Designing a minibinder against a LytTR-type domain

The surface covered by the binder was a patchwork of strands, loops and short helical stretches, with several arginines set among aromatic and aliphatic side chains. It belonged to a bacterial HTH LytTR-type domain-containing protein, and the binder was a helical miniprotein of 66 residues.

Target sequence: MARLLAPASTAPAAPPLRWIRASSGELTHQVPVDQVLYFQADDKYTVVRTAQAEHLIRTPILELAAQLDPQQFQQVHRSTLVNLAALAGTRRDEASRLWLRLHGVAQELPVSRAYVHLFRAM

Starting binder: GLDEFLDALEKDPELMRRFYRAEMKGDKAEQARVFKELGFEGFAETFFEMEKDDDESFEAFLRRNQ

Predicted complex (target, then binder):
């Protein structure tokens, strides 16, 4: 087979991840991506939050964003990807900052002003 | 302002990709280039102050620990 086009070809994008593998000592957790509420960078690790637990992985947010379905996971802060299926609503505080409310956890997530337009009222 | 910049950015998919990729990497020099290319060079400093404020609010939220 002859090489038709060379150089700029990149490998086709892999299918979106379906599982996150998180190690804790000798145990490896296989976390279904659909159960992840958000990913959040924290120094050397990325926190993987589900309703039940936090897991730590070493995969950077930028690499995760490239491997996740962009229709399911949305960047809302340079350090945070949120599962849009987990979104319960939004709230503005007295300083007009936007906060995301999520199903399954009480913790609200702040939205950087660079991303607030994604949550405009319809 | 911010709304005007974001509206302009949304109309140019290539610049939007460059801007948000730079945002994830903390690459302010690349973001400044996007501001210039869209005619928002004078807004860049204000935007970076907004990001600093957003980051400080985020850190304060985490310290309150819910």

All structures and effects described here came from prediction, not experiment, and real binding may differ.

At the start, binder helix 1 lay along target R113, H117 and R120, while helix 2 met target L62, R78, A114 and Y115. Helix 4 ran from target R113 past H77 and R97 toward W99 and Q107. Each step made replacements in the binder and was compared with the running best.

1. L6→S/Y20→F/M50→E/D53→E was predicted to weaken binding. Binder L6 had rested against target H117, Y20 had hydrogen-bonded to the backbone of target A114, and M50 and D53 had both engaged target R113. The variant could not be placed reliably, so its contacts were unknown and no single replacement could be blamed.

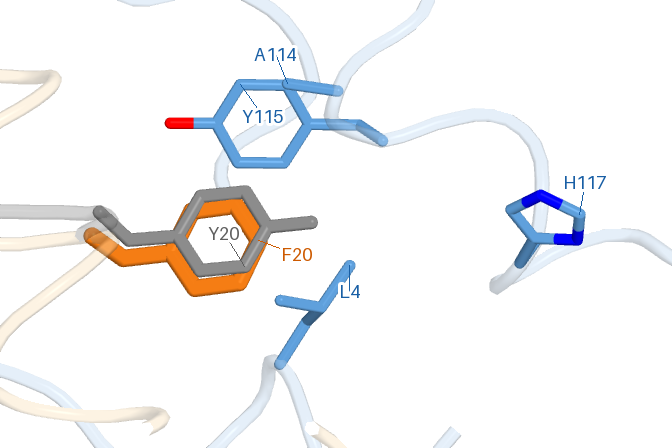
Y20→F beside target A114, Y115 and H117, with the old side chain gray, the new one orange and target residues blue. In every panel, a dashed line is a polar contact in that particular model; the description keeps to bonds found in a majority of the models.

2. E23→Q, in helix 2, was predicted to be neutral. Like the glutamate, the glutamine lay against target R78 and Y115, and it added a hydrogen bond to Y115. A negative charge seemed dispensable here at this stage. The starting design remained the running best.

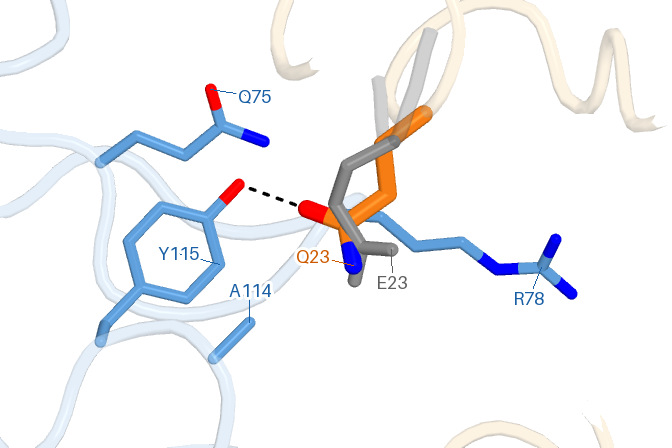
E23→Q with target Q75, R78, A114 and Y115.

3. With S57→N, in helix 4, binding was predicted to strengthen greatly. The serine's hydrogen bond to target R97 disappeared, but the asparagine stayed against that arginine, and binder D53 gained a salt bridge to it. The larger side chain may have helped position R97 for this pairing. N57 was carried forward.

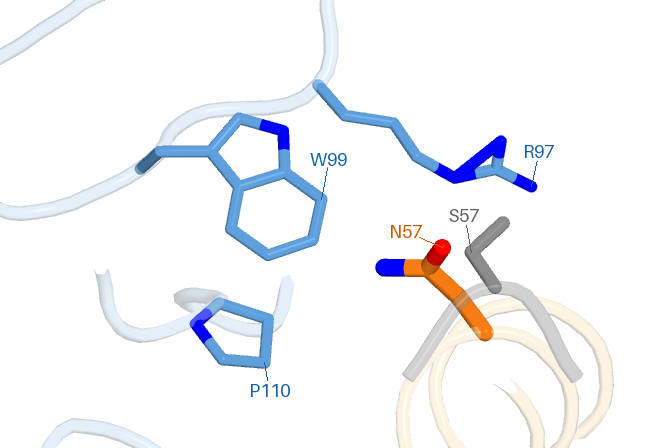
S57→N with target R97, W99 and P110.

4. D7→Y/E10→Q/M50→L was predicted to be deleterious. In helix 1, position 7 lost its salt bridge to target R120, and position 10 its hydrogen bond to target H117. In helix 4, L50 only grazed target R113, which the methionine had held through both close contact and a backbone hydrogen bond. Any of these losses could have contributed.

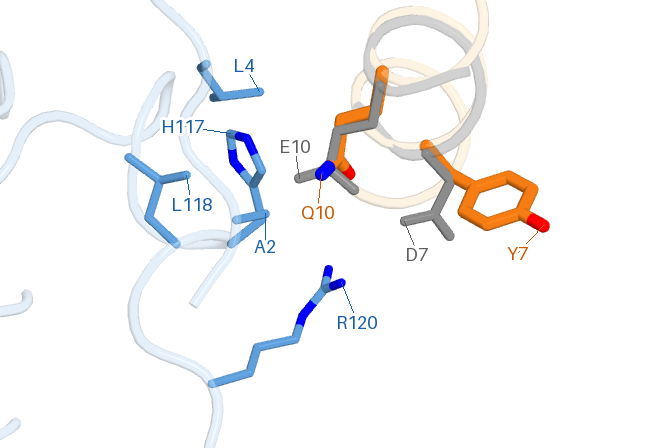
D7→Y and E10→Q with target H117, L118 and R120.

5. A large weakening of binding was predicted for M50→D/D53→Q/D54→Q/Q66→R. Binder D53 had formed salt bridges with target R97 and R113, and D54 with R113, whereas Q66 had no lasting contact. No dependable bound structure emerged. Neutralizing both aspartates was a plausible cause, which a new acid at position 50 apparently could not offset.

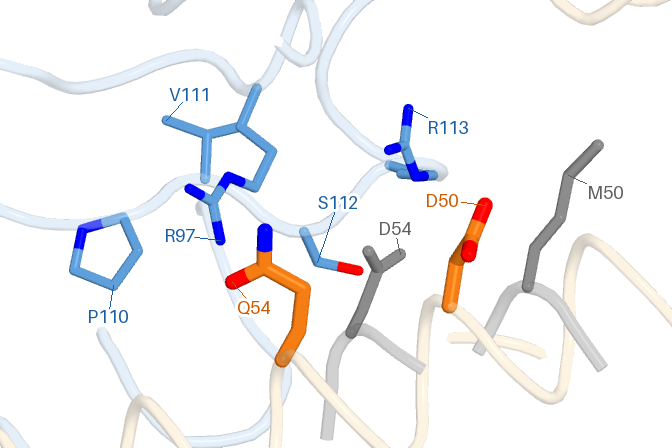
D54→Q and M50→D with target R97, S112 and R113.

6. E23→D/D54→S/L62→F was predicted to weaken binding. Binder D23 hydrogen-bonded to target Y115, and binder F62 settled against target Y38 and Q40. The short, uncharged S54, however, touched only target S112, giving up the salt bridge and backbone hydrogen bond to R113. Binder M50 and D53 also let go of R113, suggesting that this group of contacts depended on one another.

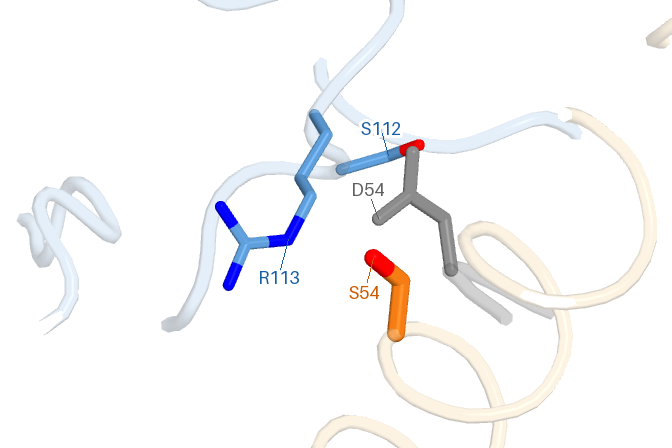
D54→S with target S112 and R113.

7. The prediction for M24→K/M50→D/N65→K was deleterious. Binder K24 left target A65 but hydrogen-bonded to Q75, and D50 added a salt bridge to target R113. Binder K65 reached target Y38, Q40 and E54 with polar bonds. These gains did not explain the outcome, although charged groups must shed water to pair, and that cost can exceed the return.

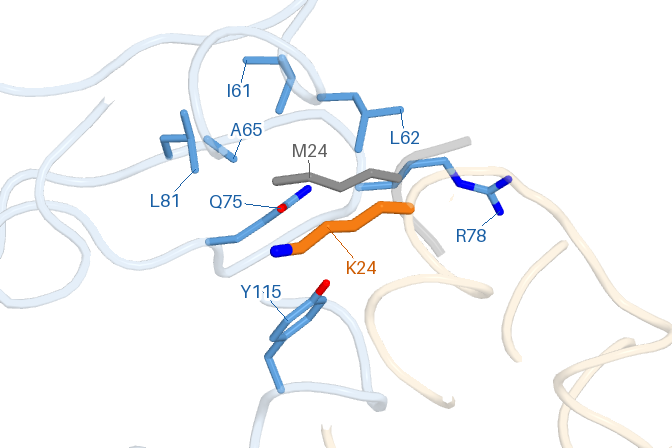
M24→K with target L62, A65, Q75 and R78.

8. R21→E/M24→Q/K25→L, all in helix 2, was predicted to strengthen binding. Position 21 had no stable target contact before or after, and L25 drew back from target L62. Binder Q24 stayed against that leucine and hydrogen-bonded to the backbone of target R78. A neutral amide may have suited this partly polar patch, and the loss of positive charge may have helped near the target's arginines. All three were kept.

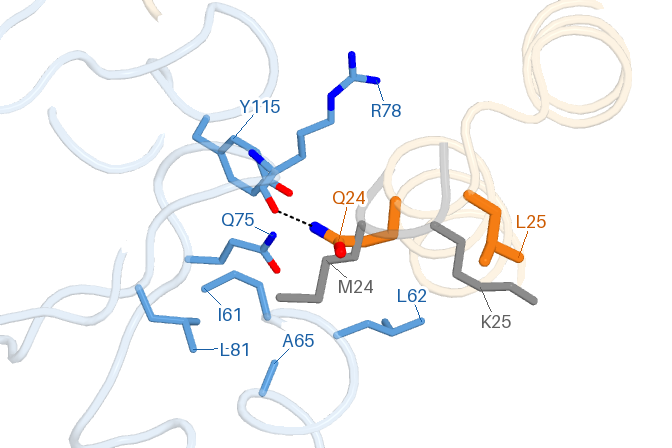
M24→Q and K25→L with target L62, Q75, R78 and Y115.

9. G26→N/K28→R/F35→L/E51→M was predicted to be beneficial. Binder M51, in helix 4, lay against target R113 and A114, which the glutamate had not engaged. Binder N26 brushed target R78, R28 brought a like charge near it, and L35 stayed clear of the target. Elsewhere, binder E23 gained a salt bridge to R78, while F47 left target A114. The new nonpolar contact may have helped, but it was not tested alone. This set joined the running best.

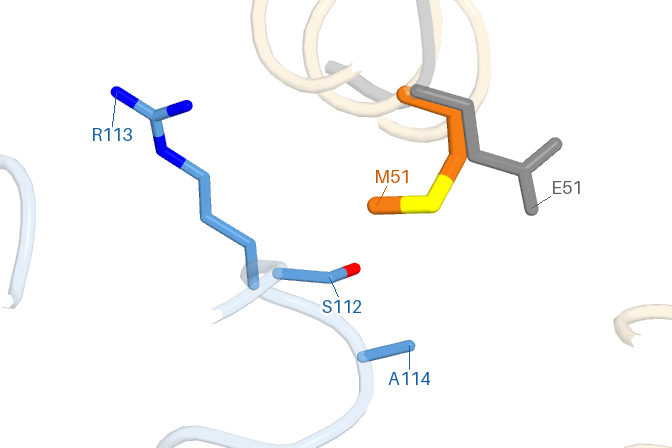
E51→M with target S112, R113 and A114.

10. E23→Y/N26→Q/D54→L was predicted to weaken binding severely. The replacements removed the acids paired with target R78 and R113 and lengthened a loop residue near R78. The model found no convincing placement for the variant. Leucine at binder position 54 could supply neither the aspartate's charge nor its side-chain hydrogen bonds, a likely part of the problem.

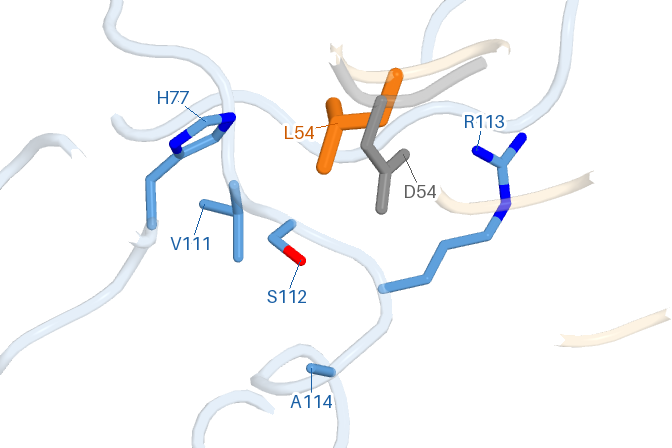
D54→L, laid onto the earlier design's pose, with target S112, R113 and A114.

11. For R28→G, in helix 3, the predicted effect was deleterious. The replacement removed a positive charge near target R78 and left no contact behind, so charge repulsion could not account for the result. Glycine is a poor helix former and may have loosened the binder's own fold.

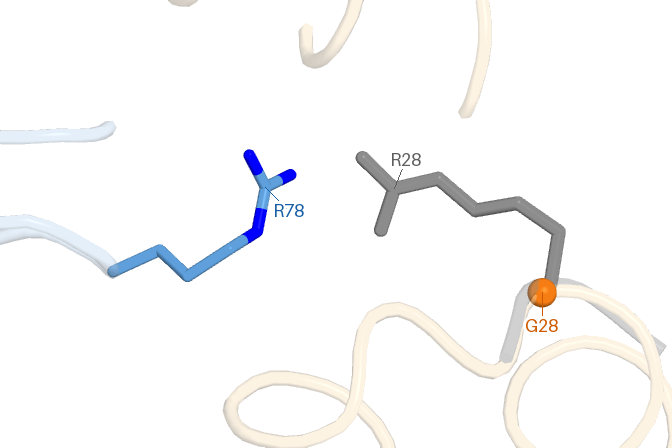
R28→G with target R78.

12. L2→M/D7→L/F61→M/L62→E was predicted to be strongly deleterious. Binder M2 scarcely reached target R113, and L7 lost the salt bridge to target R120. Binder M61 kept target Q107 and P110 but lost Q40 and W99, which the phenyl ring had covered. Binder E62 placed an acid beside target D42. Poorer packing and less favorable charges probably both contributed.

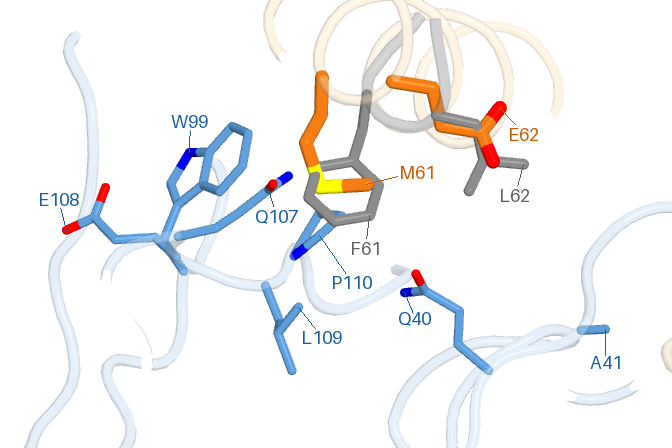
F61→M and L62→E with target Q40, W99, Q107 and P110.

13. Binding was predicted to weaken sharply with L2→D/F58→Q. Binder D2 made only marginal contact with target R113 and no salt bridge. Binder Q58 stayed against target H77 and hydrogen-bonded to S79 and T80, but gave up the ring's contacts with Q40 and P110. Polar bonds seemed a poor exchange for nonpolar packing, though the two replacements could not be separated.

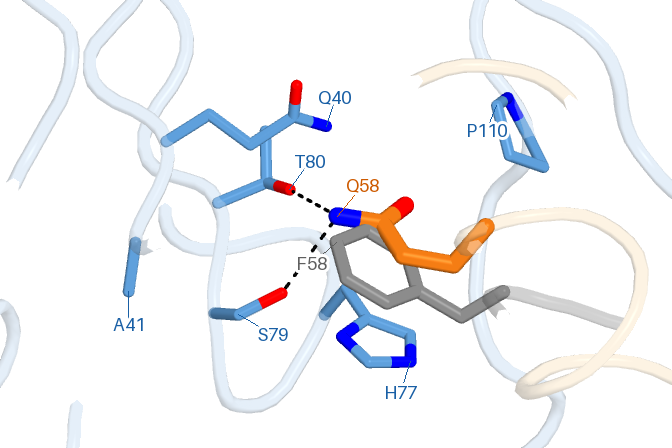
F58→Q with target Q40, H77, S79, T80 and P110.

14. N57→A was predicted to weaken binding greatly. In the running best, the asparagine touched both target R97 and W99, whereas alanine reached only R97. Serine had also fared much worse than asparagine, so this position probably needed a side chain large enough to fill the space beside those residues.

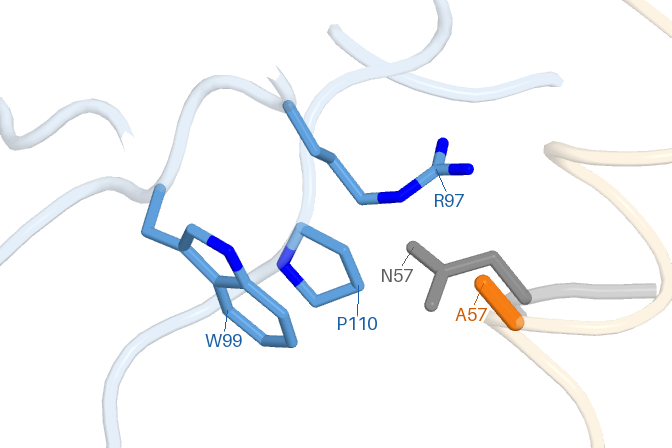
N57→A with target R97, W99 and P110.

15. G42→D/F48→L, both in helix 4, was predicted to be beneficial. Neither position held a contact with the target before or after. Binder F19 gained contact with target A114, while binder L62 lost target D42. The benefit was presumably indirect, perhaps through helix stability, core packing or added negative charge. Both replacements were retained.

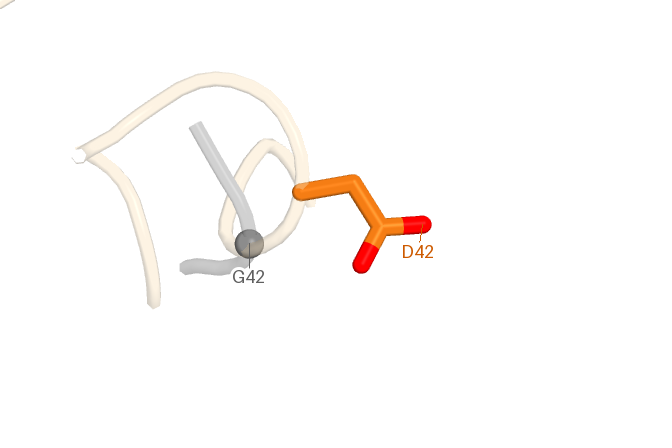
G42→D, with no target residue close enough to be drawn.

16. A strongly deleterious effect was predicted for Y20→Q, in helix 2. Glutamine preserved the hydrogen bond to the backbone of target A114 and the contact with Y115, but no longer nestled against A114. Binder E10 and Q24 also changed polar partners. The hydrogen bond alone was apparently insufficient without the aromatic ring.

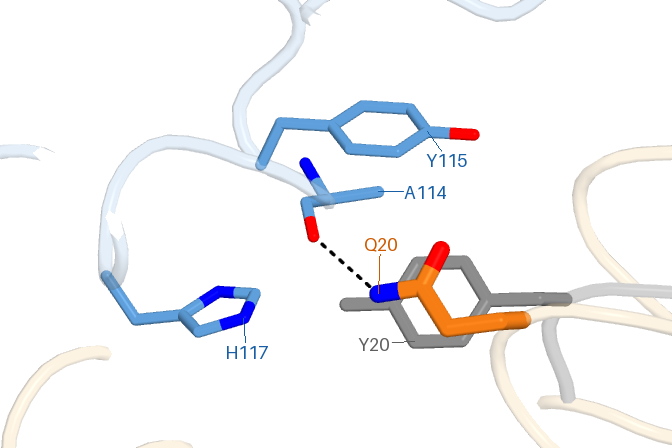
Y20→Q with target A114, Y115 and H117.

17. L2→Y, in helix 1, was predicted to weaken binding substantially. Tyrosine stayed against target R113 and added a hydrogen bond to its backbone, but binder F19 lost target A114. The bulkier ring may have disturbed how the binder sat, although the contacts only partly explained so large an effect.

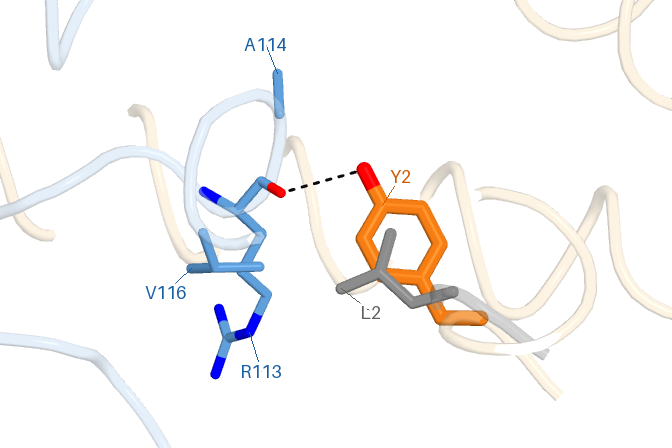
L2→Y with target R113, A114 and V116.

The best design overall came from step 15. It carried R21→E/M24→Q/K25→L/G26→N/K28→R/F35→L/G42→D/F48→L/E51→M/S57→N and was predicted to bind much more strongly than the start, with a confidently modelled interface.

Final binder: GLDEFLDALEKDPELMRRFYEAEQLNDRAEQARVLKELGFEDFAETFLEMMKDDDENFEAFLRRNQ

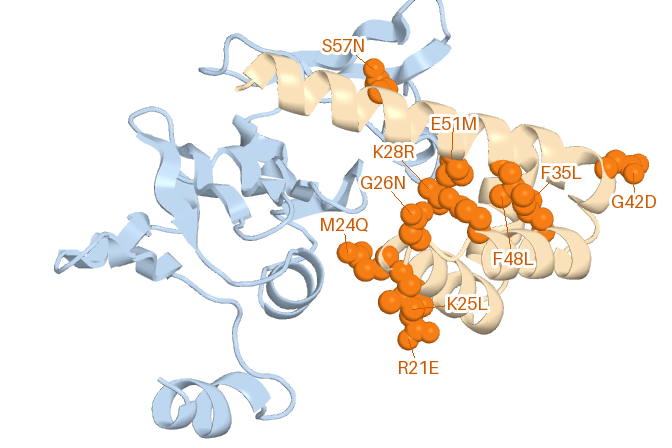
The final complex, with the target pale blue, the binder pale orange and side chains that differ from the start as orange spheres.

The predictions favored a binder that surrounded target R113 with acids at positions 53 and 54 and nonpolar side chains at 2, 50 and 51. Single replacements gave the clearest evidence for leucine at binder position 2, tyrosine at 20 against target A114 and Y115, and asparagine at 57 beside target R97 and W99. Combined replacements supported phenylalanines at binder positions 58 and 61 over target Q40 and P110, glutamine at 24 near target R78, and acids at 7 and 10 facing target R120 and H117. The changes to avoid were removing the charge at binder position 54, shrinking 57, placing glycine at 28, putting an acid beside target D42, and trading well-fitted rings for extra hydrogen bonds.